Reading a Nanobody Interface with Ribosomal Protein bS6

Our target is the bacterial small ribosomal subunit protein bS6: MSEGGNLRKYELMVIHRPATAEDDVRSHIEEVNKAISDVGTLTTTDFWGKRRFAYEIEKVNEGFYSVFDFEGDNDLLDTLNRSLTLHDAVMRHKIVRMDEN

Our starting binder is a nanobody: QVQLQESGGGLVQPGGSLRLSCAASGFTFSNYDMYWVRQAPEKGLEWVSTIYALNGRTYYKDSVKGRFTVSRDNAKNTLYLQMNSLKPEDAAQYYCAKGPSMDDPSGIVDLGSDYRGQGTQVTVSS

This is the structural model for those sequences.
Amino acid sequence: MSEGGNLRKYELMVIHRPATAEDDVRSHIEEVNKAISDVGTLTTTDFWGKRRFAYEIEKVNEGFYSVFDFEGDNDLLDTLNRSLTLHDAVMRHKIVRMDEN
Amino acid sequence: QVQLQESGGGLVQPGGSLRLSCAASGFTFSNYDMYWVRQAPEKGLEWVSTIYALNGRTYYKDSVKGRFTVSRDNAKNTLYLQMNSLKPEDAAQYYCAKGPSMDDPSGIVDLGSDYRGQGTQVTVSS
Repeated sequence: MSEGGNLRKYELMVIHRPATAEDDVRSHIEEVNKAISDVGTLTTTDFWGKRRFAYEIEKVNEGFYSVFDFEGDNDLLDTLNRSLTLHDAVMRHKIVRMDEN
Repeated sequence: QVQLQESGGGLVQPGGSLRLSCAASGFTFSNYDMYWVRQAPEKGLEWVSTIYALNGRTYYKDSVKGRFTVSRDNAKNTLYLQMNSLKPEDAAQYYCAKGPSMDDPSGIVDLGSDYRGQGTQVTVSS
């Protein structure tokens, strides 16, 4: 069995818009879980719920926070980055590269 | 200009404790997630701990859970790592790293040299 490239550890944080129905947020979280687990390894998903910021993003000061801890290759990373950028309910996302081989 | 300066490293015996500090300046410290990473000789950079700006939530590499505690003092622009029950495998150069702020554009963030300090050495030997 070959690996699909260099596997790296990542932490993905997603903020969904506060006007999004919580059921829709949770549904999207499960879509992200599936996208990761289909080709990588999902370690944990931690949903923080709606949180208030000290600053504004797109004129709002709150949103739904989710954190995903996972391993994957660069193709998974690029796929997640693109899909999250294009998703209407996502205000922000950050993918932090957690290690360096 | 972002500045991070780690301190508090040293030589300890196995089972000993150290408290690392990271003095930050040149950015609004309280808005940024902060990370501890480490690098042993001839090894890659290894994540140790995260503390989130929004709620102070903390995450740890499995091998340090229960032994290490990350904290921050936003009034002093300082990040801390309390390291207890140190083991020889914990010996490394330890760096704090400036992570993302959700005010920044979406994307991929590396915890590379431009976003970390010079480091502080932790040595564990009998």

The site lies mostly on the target's beta strands. The binder's CDR1 and CDR2 loops face a patch that includes target E11, D46, W48 and R51. Its CDR3 runs along target R92 to R97 and reaches a helix bearing L77 and N81, while its framework meets the target's tail. Numbering is sequential along each chain and follows no antibody scheme.

None of these binders has been made or tested, so every structure and effect on binding is a prediction. Each step makes one change to the template, meaning the best design so far.

What does D to S at position 104 do to the binder's affinity? Nothing meaningful; predicted affinity holds steady, and the template stays. This CDR3 residue hydrogen bonds to target R92 and K94 through backbone atoms. Serine keeps those bonds and adds another to K94, to no evident benefit.

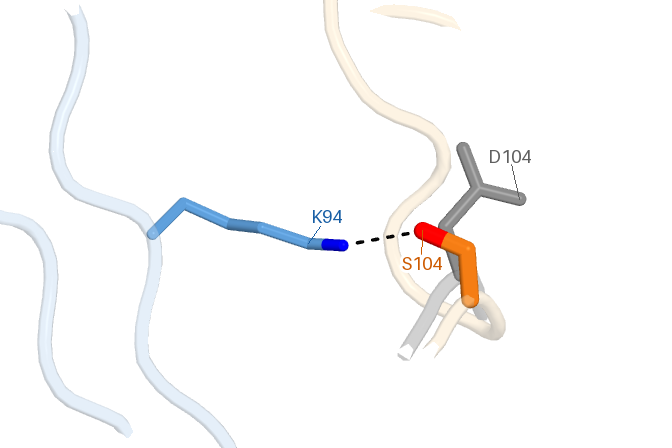
D to S at position 104 beside target K94, with the old side chain gray, the new one orange and the target's residues blue. Dashes in these pictures mark polar contacts in a single prediction; some don't hold up in repeat predictions, and the text doesn't count them.

Is S to Y at position 106 bad news for binding? Yes, predicted binding suffers greatly, and we keep serine. In CDR3, serine lies against target H93 and hydrogen bonds to its backbone. Tyrosine touches H93 and T85 but loses that bond, and neighboring binder G107 loses its own backbone bond to H93. The large ring probably pries the loop from the strand.

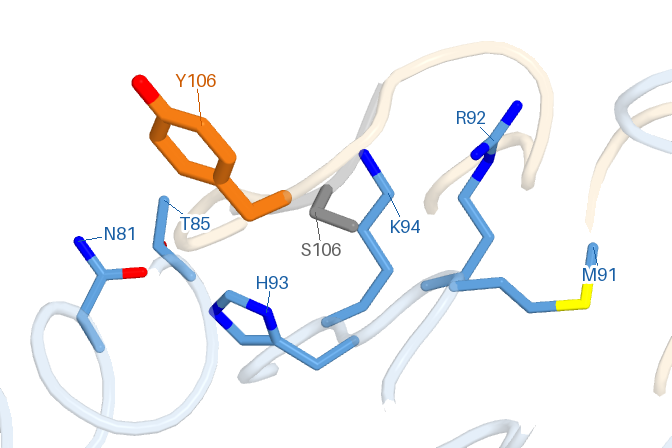
S to Y at position 106, with target N81, T85 and H93.

With I to W at position 108, does the variant bind less or more avidly than the template? Far less avidly, by prediction, so isoleucine stays. This CDR3 side chain nestles between L77 and N81 on the target's helix and I95 on its strand. Tryptophan may be too large for that space, though the variant cannot be placed reliably enough to tell.

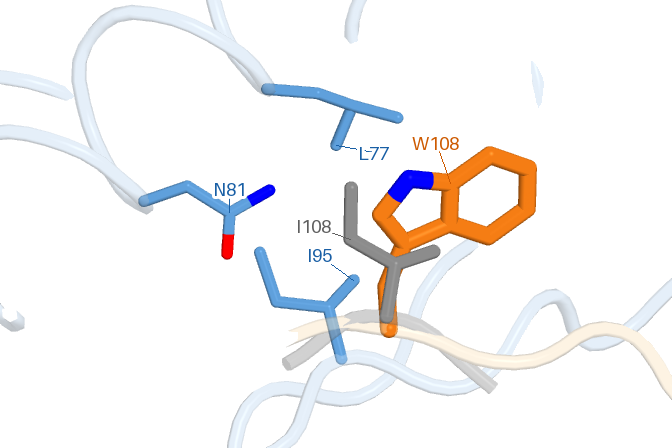
I to W at position 108, with target L77, N81 and I95.

What does M to P at position 102 do to affinity? Very little in the model, and the template is unchanged. The CDR3 methionine touches target M13, I15, Y55 and K94 and has a backbone bond to R92. Proline retains only Y55, and binder P105 loses its bond to target K94. The contacts do not explain why so much can go at so little cost.

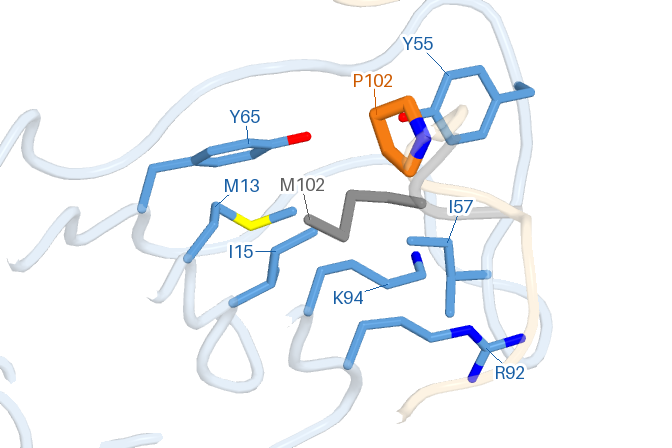
M to P at position 102, with target M13, I15, Y55, R92 and K94.

Does N to D at position 55 spell trouble for binding? No, predicted binding rises, and this variant becomes the template. The CDR2 residue still rests on target W48, and its new negative charge forms a salt bridge with R51. Binder T50 also gains a hydrogen bond to target E11, so the benefit may extend beyond the new charge pair.

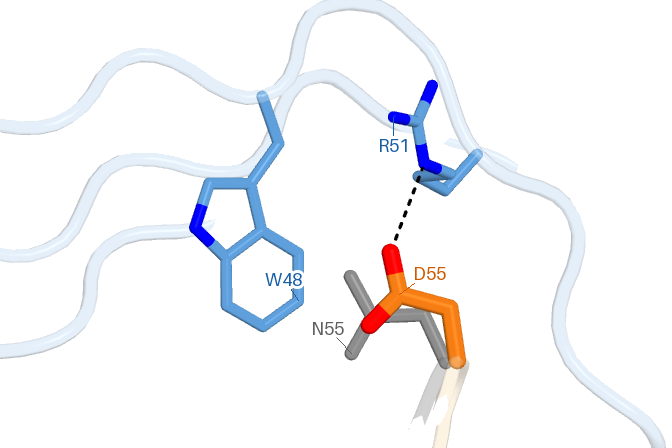
N to D at position 55, with target W48 and R51.

Would you expect Y to V at position 52 to bind less or more avidly? Far less avidly, the prediction says, and we discard it. The CDR2 tyrosine hydrogen bonds to target E11 and contacts M13, W48 and V67. There is no trustworthy pose for the variant, but valine, short and lacking a hydroxyl, presumably cannot do the same work.

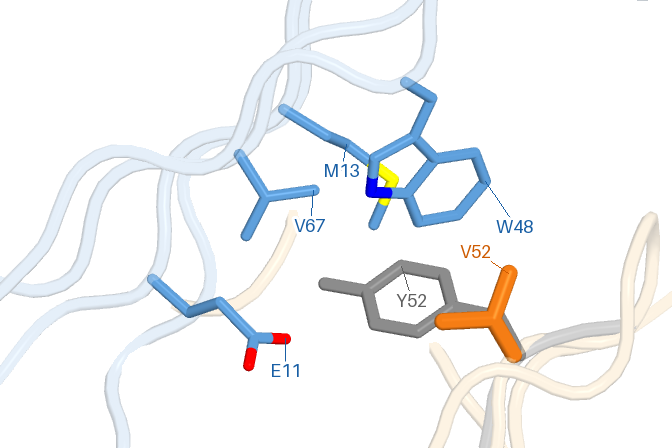
Y to V at position 52, laid onto the earlier design's pose, with target E11, M13, W48 and V67.

What does D to W at position 55 do to affinity? It lowers the computed affinity, so the template keeps aspartate. Tryptophan leans on target R51 but gives up the salt bridge and the contact with W48. Binder L54 also loses touch with both, which suggests that the bulk disturbs its neighbor.

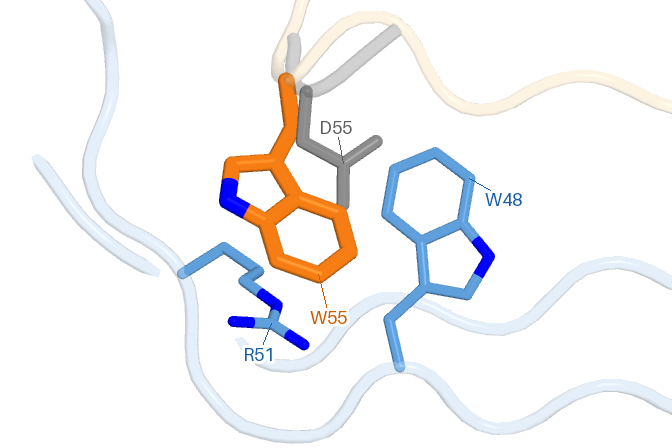
D to W at position 55, with target W48 and R51.

Is R to W at position 57 bad news? Yes, modelled binding suffers, and arginine stays. This CDR2 arginine forms a salt bridge with target D46, although it sits near the like charge of R51. Tryptophan removes that repulsion and lies against target W48 and R51, but the bridge goes, as does binder Y59's hydrogen bond to W48. The losses apparently outweigh the relief.

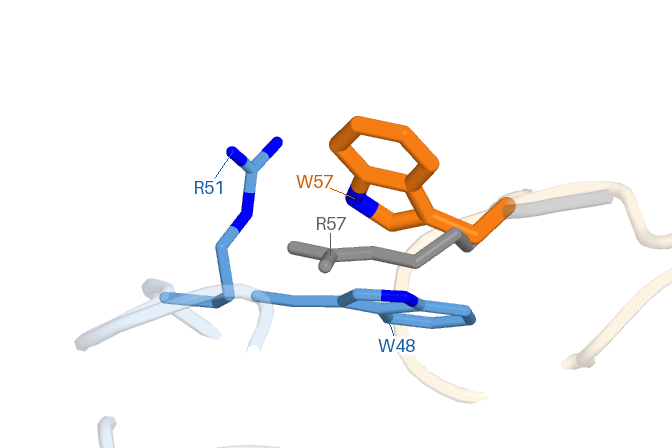
R to W at position 57, the old binder laid onto the new pose, with target W48 and R51.

And does R to I at position 57 bind less or more avidly than the template? Less avidly, by prediction, so it too is set aside. Isoleucine still touches target W48 but cannot pair with D46, and binder T50, Y52 and D55 each lose contact with part of the site. Two quite different hydrophobic shapes fall short, which points to the value of arginine's charge.

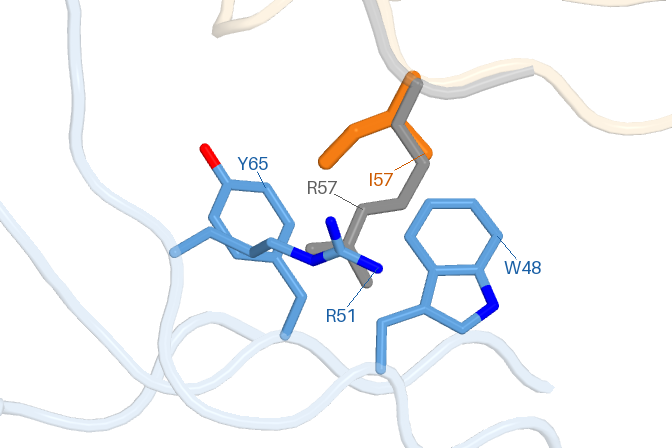
R to I at position 57, the old binder laid onto the new pose, with target W48, R51 and Y65.

What does Y to K at position 59 do to affinity? It raises predicted affinity, and lysine joins D55 in the template. The CDR2 tyrosine hydrogen bonds to target D46 and W48, whereas lysine forms salt bridges with E11 and D69. A flexible, positive side chain seems well suited to this acidic part of the sheet. Farther away, binder L111 gains a backbone bond with target R97 and a contact with M98.

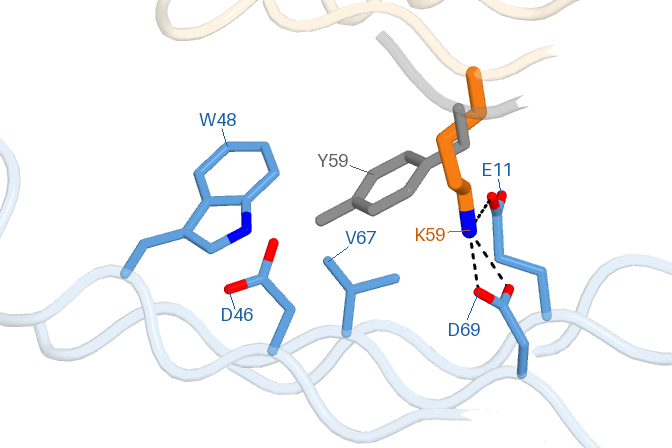
Y to K at position 59, with target E11, D46, W48, V67 and D69.

Does D to K at position 33 hurt binding? Yes, computed binding weakens, and we keep aspartate. That CDR1 residue only grazes target M13 and Y65, while lysine reaches E11 for a salt bridge. Meanwhile target D46 loses its bridge to binder R57 and pairs with binder K59. Another positive charge may upset pairings that already serve this patch.

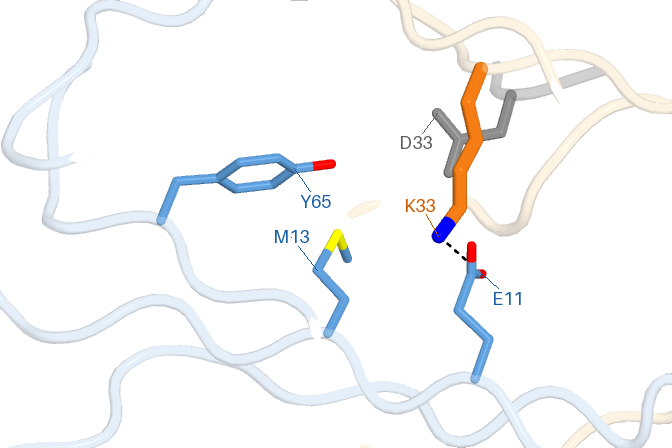
D to K at position 33, with target E11, M13 and Y65.

On the present template, does D to S at position 104 bind less or more avidly? About equally avidly in the model, so the step is not carried forward. The backbone bond to target R92 survives, and serine again adds a hydrogen bond to K94. The negative charge looks dispensable in both settings.

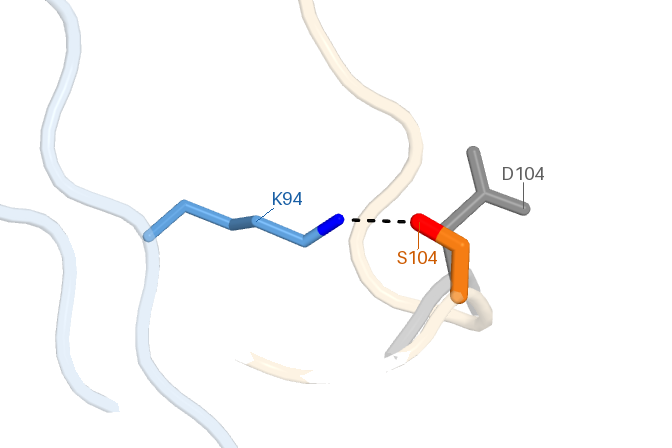
D to S at position 104, with target K94.

What does going back, D to N at position 55, do to affinity? It raises predicted affinity, and this becomes the template. Asparagine keeps the contact with target W48 and gives up the bridge to R51. Binder R57 no longer sits close to target R51, and binder S106 gains a hydrogen bond to target H93. So aspartate is favored alongside binder Y59, and asparagine alongside K59. Perhaps the bridge matters less once R57 can avoid the repulsion, but the contacts do not settle it.

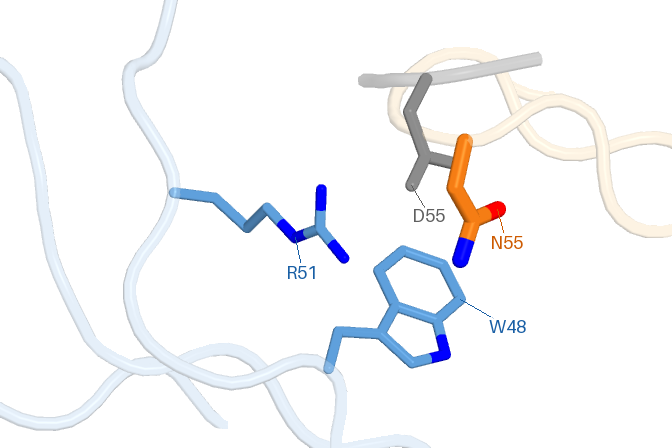
D to N at position 55, with target W48 and R51.

Is L to K at position 54 bad news for binding? Yes, predicted binding falls sharply, and leucine stays. In CDR2, either side chain lies among target W48, F53 and Y65. The likely cost is putting a charge among aromatic rings that suit a hydrophobic partner. Binder R57 also returns to the vicinity of positive target R51.

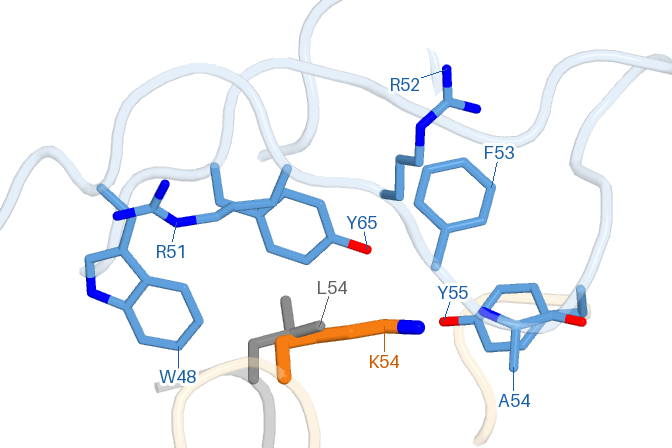
L to K at position 54, with target W48, R51, F53 and Y65.

Can you tell whether D to T at position 110 binds less or more avidly? About equally avidly, as computed, and the template stands. The CDR3 aspartate has a salt bridge with target R97, and threonine offers a hydrogen bond in its place. A neutral polar partner appears to be enough.

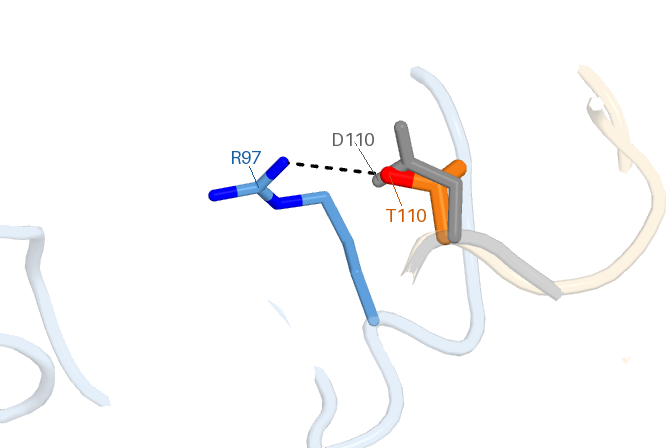
D to T at position 110, with target R97.

What does L to Y at position 111 do to affinity? It lowers predicted affinity greatly, so we keep leucine. This CDR3 residue sits on target V96 and M98 and shares a backbone bond with R97; tyrosine retains only V96. Binder Y35, L45 and W47 also lose hydrogen bonds to target E11, E100 and D99, respectively. The larger ring plausibly pushes the target's tail away from the framework.

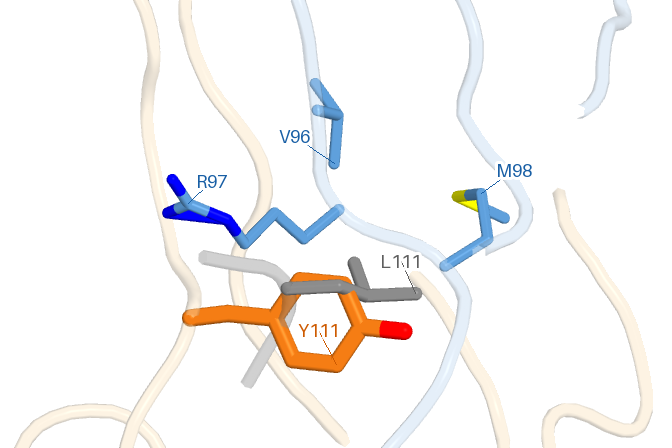
L to Y at position 111, with target V96, R97 and M98.

Does P to N at position 105 spell trouble? No, the prediction is neutral, and the template stays. Both residues make the backbone bond from CDR3 to target K94, and with asparagine binder S101 gains one as well. Proline's rigid ring does not seem to be required.

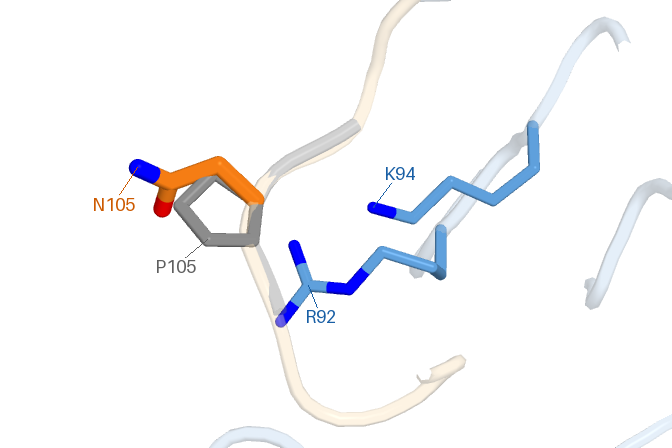
P to N at position 105, with target R92 and K94.

With T to M at position 50, does the variant bind less or more avidly? Less avidly in the model, so threonine stays. This CDR2 residue only brushes target E11 and M98, and methionine makes just a glancing contact with E11. Such faint contacts leave the drop unexplained.

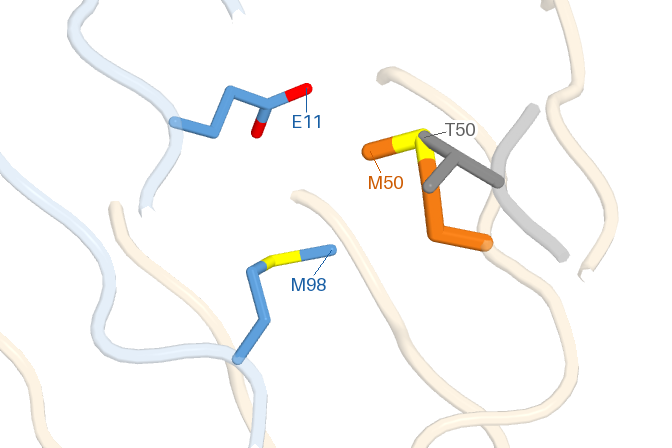
T to M at position 50, with target E11 and M98.

The best design in the series is the template we now hold: QVQLQESGGGLVQPGGSLRLSCAASGFTFSNYDMYWVRQAPEKGLEWVSTIYALNGRTKYKDSVKGRFTVSRDNAKNTLYLQMNSLKPEDAAQYYCAKGPSMDDPSGIVDLGSDYRGQGTQVTVSS

Because position 55 returns to asparagine, it differs from the start only by Y to K at position 59. With that change alone, it ranks far above the start in predicted binding, and its interface is modelled with confidence. Here binder K59 keeps its salt bridge with target D69, though not the one with E11.

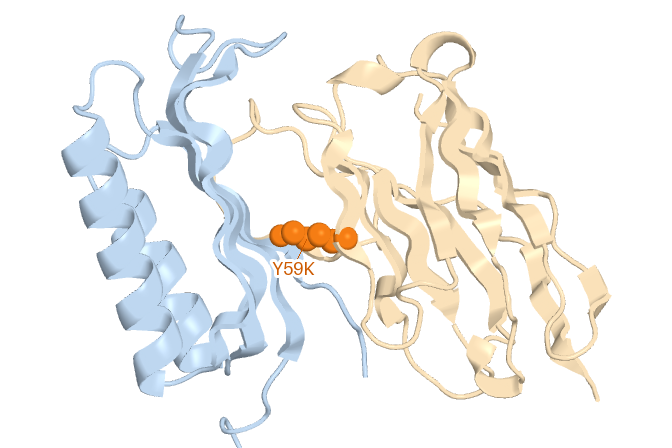
The whole final complex, target pale blue and binder pale orange, with the side chain from Y to K at position 59 as orange spheres.

So what does this target want from a binder? In CDR2, the predictions favor positive side chains at 57 and 59, facing target D46 and D69, tyrosine at 52 to bond with target E11, and hydrophobic leucine at 54 among the target's aromatic rings. With lysine at 59, they prefer asparagine to aspartate at 55. In CDR3, they favor backbone pairing along target H93 to R97, with a small polar serine at 106 and aliphatic side chains at 108 and 111. Binder positions 102, 104, 105 and 110 tolerate the replacements tried.

They argue against large aromatic rings at binder positions 55, 106, 108 and 111, hydrophobic replacements at 57, valine at 52 and methionine at 50. They also reward positive charge only in certain places: lysine is favored at 59, and disfavored at 33 and especially at 54.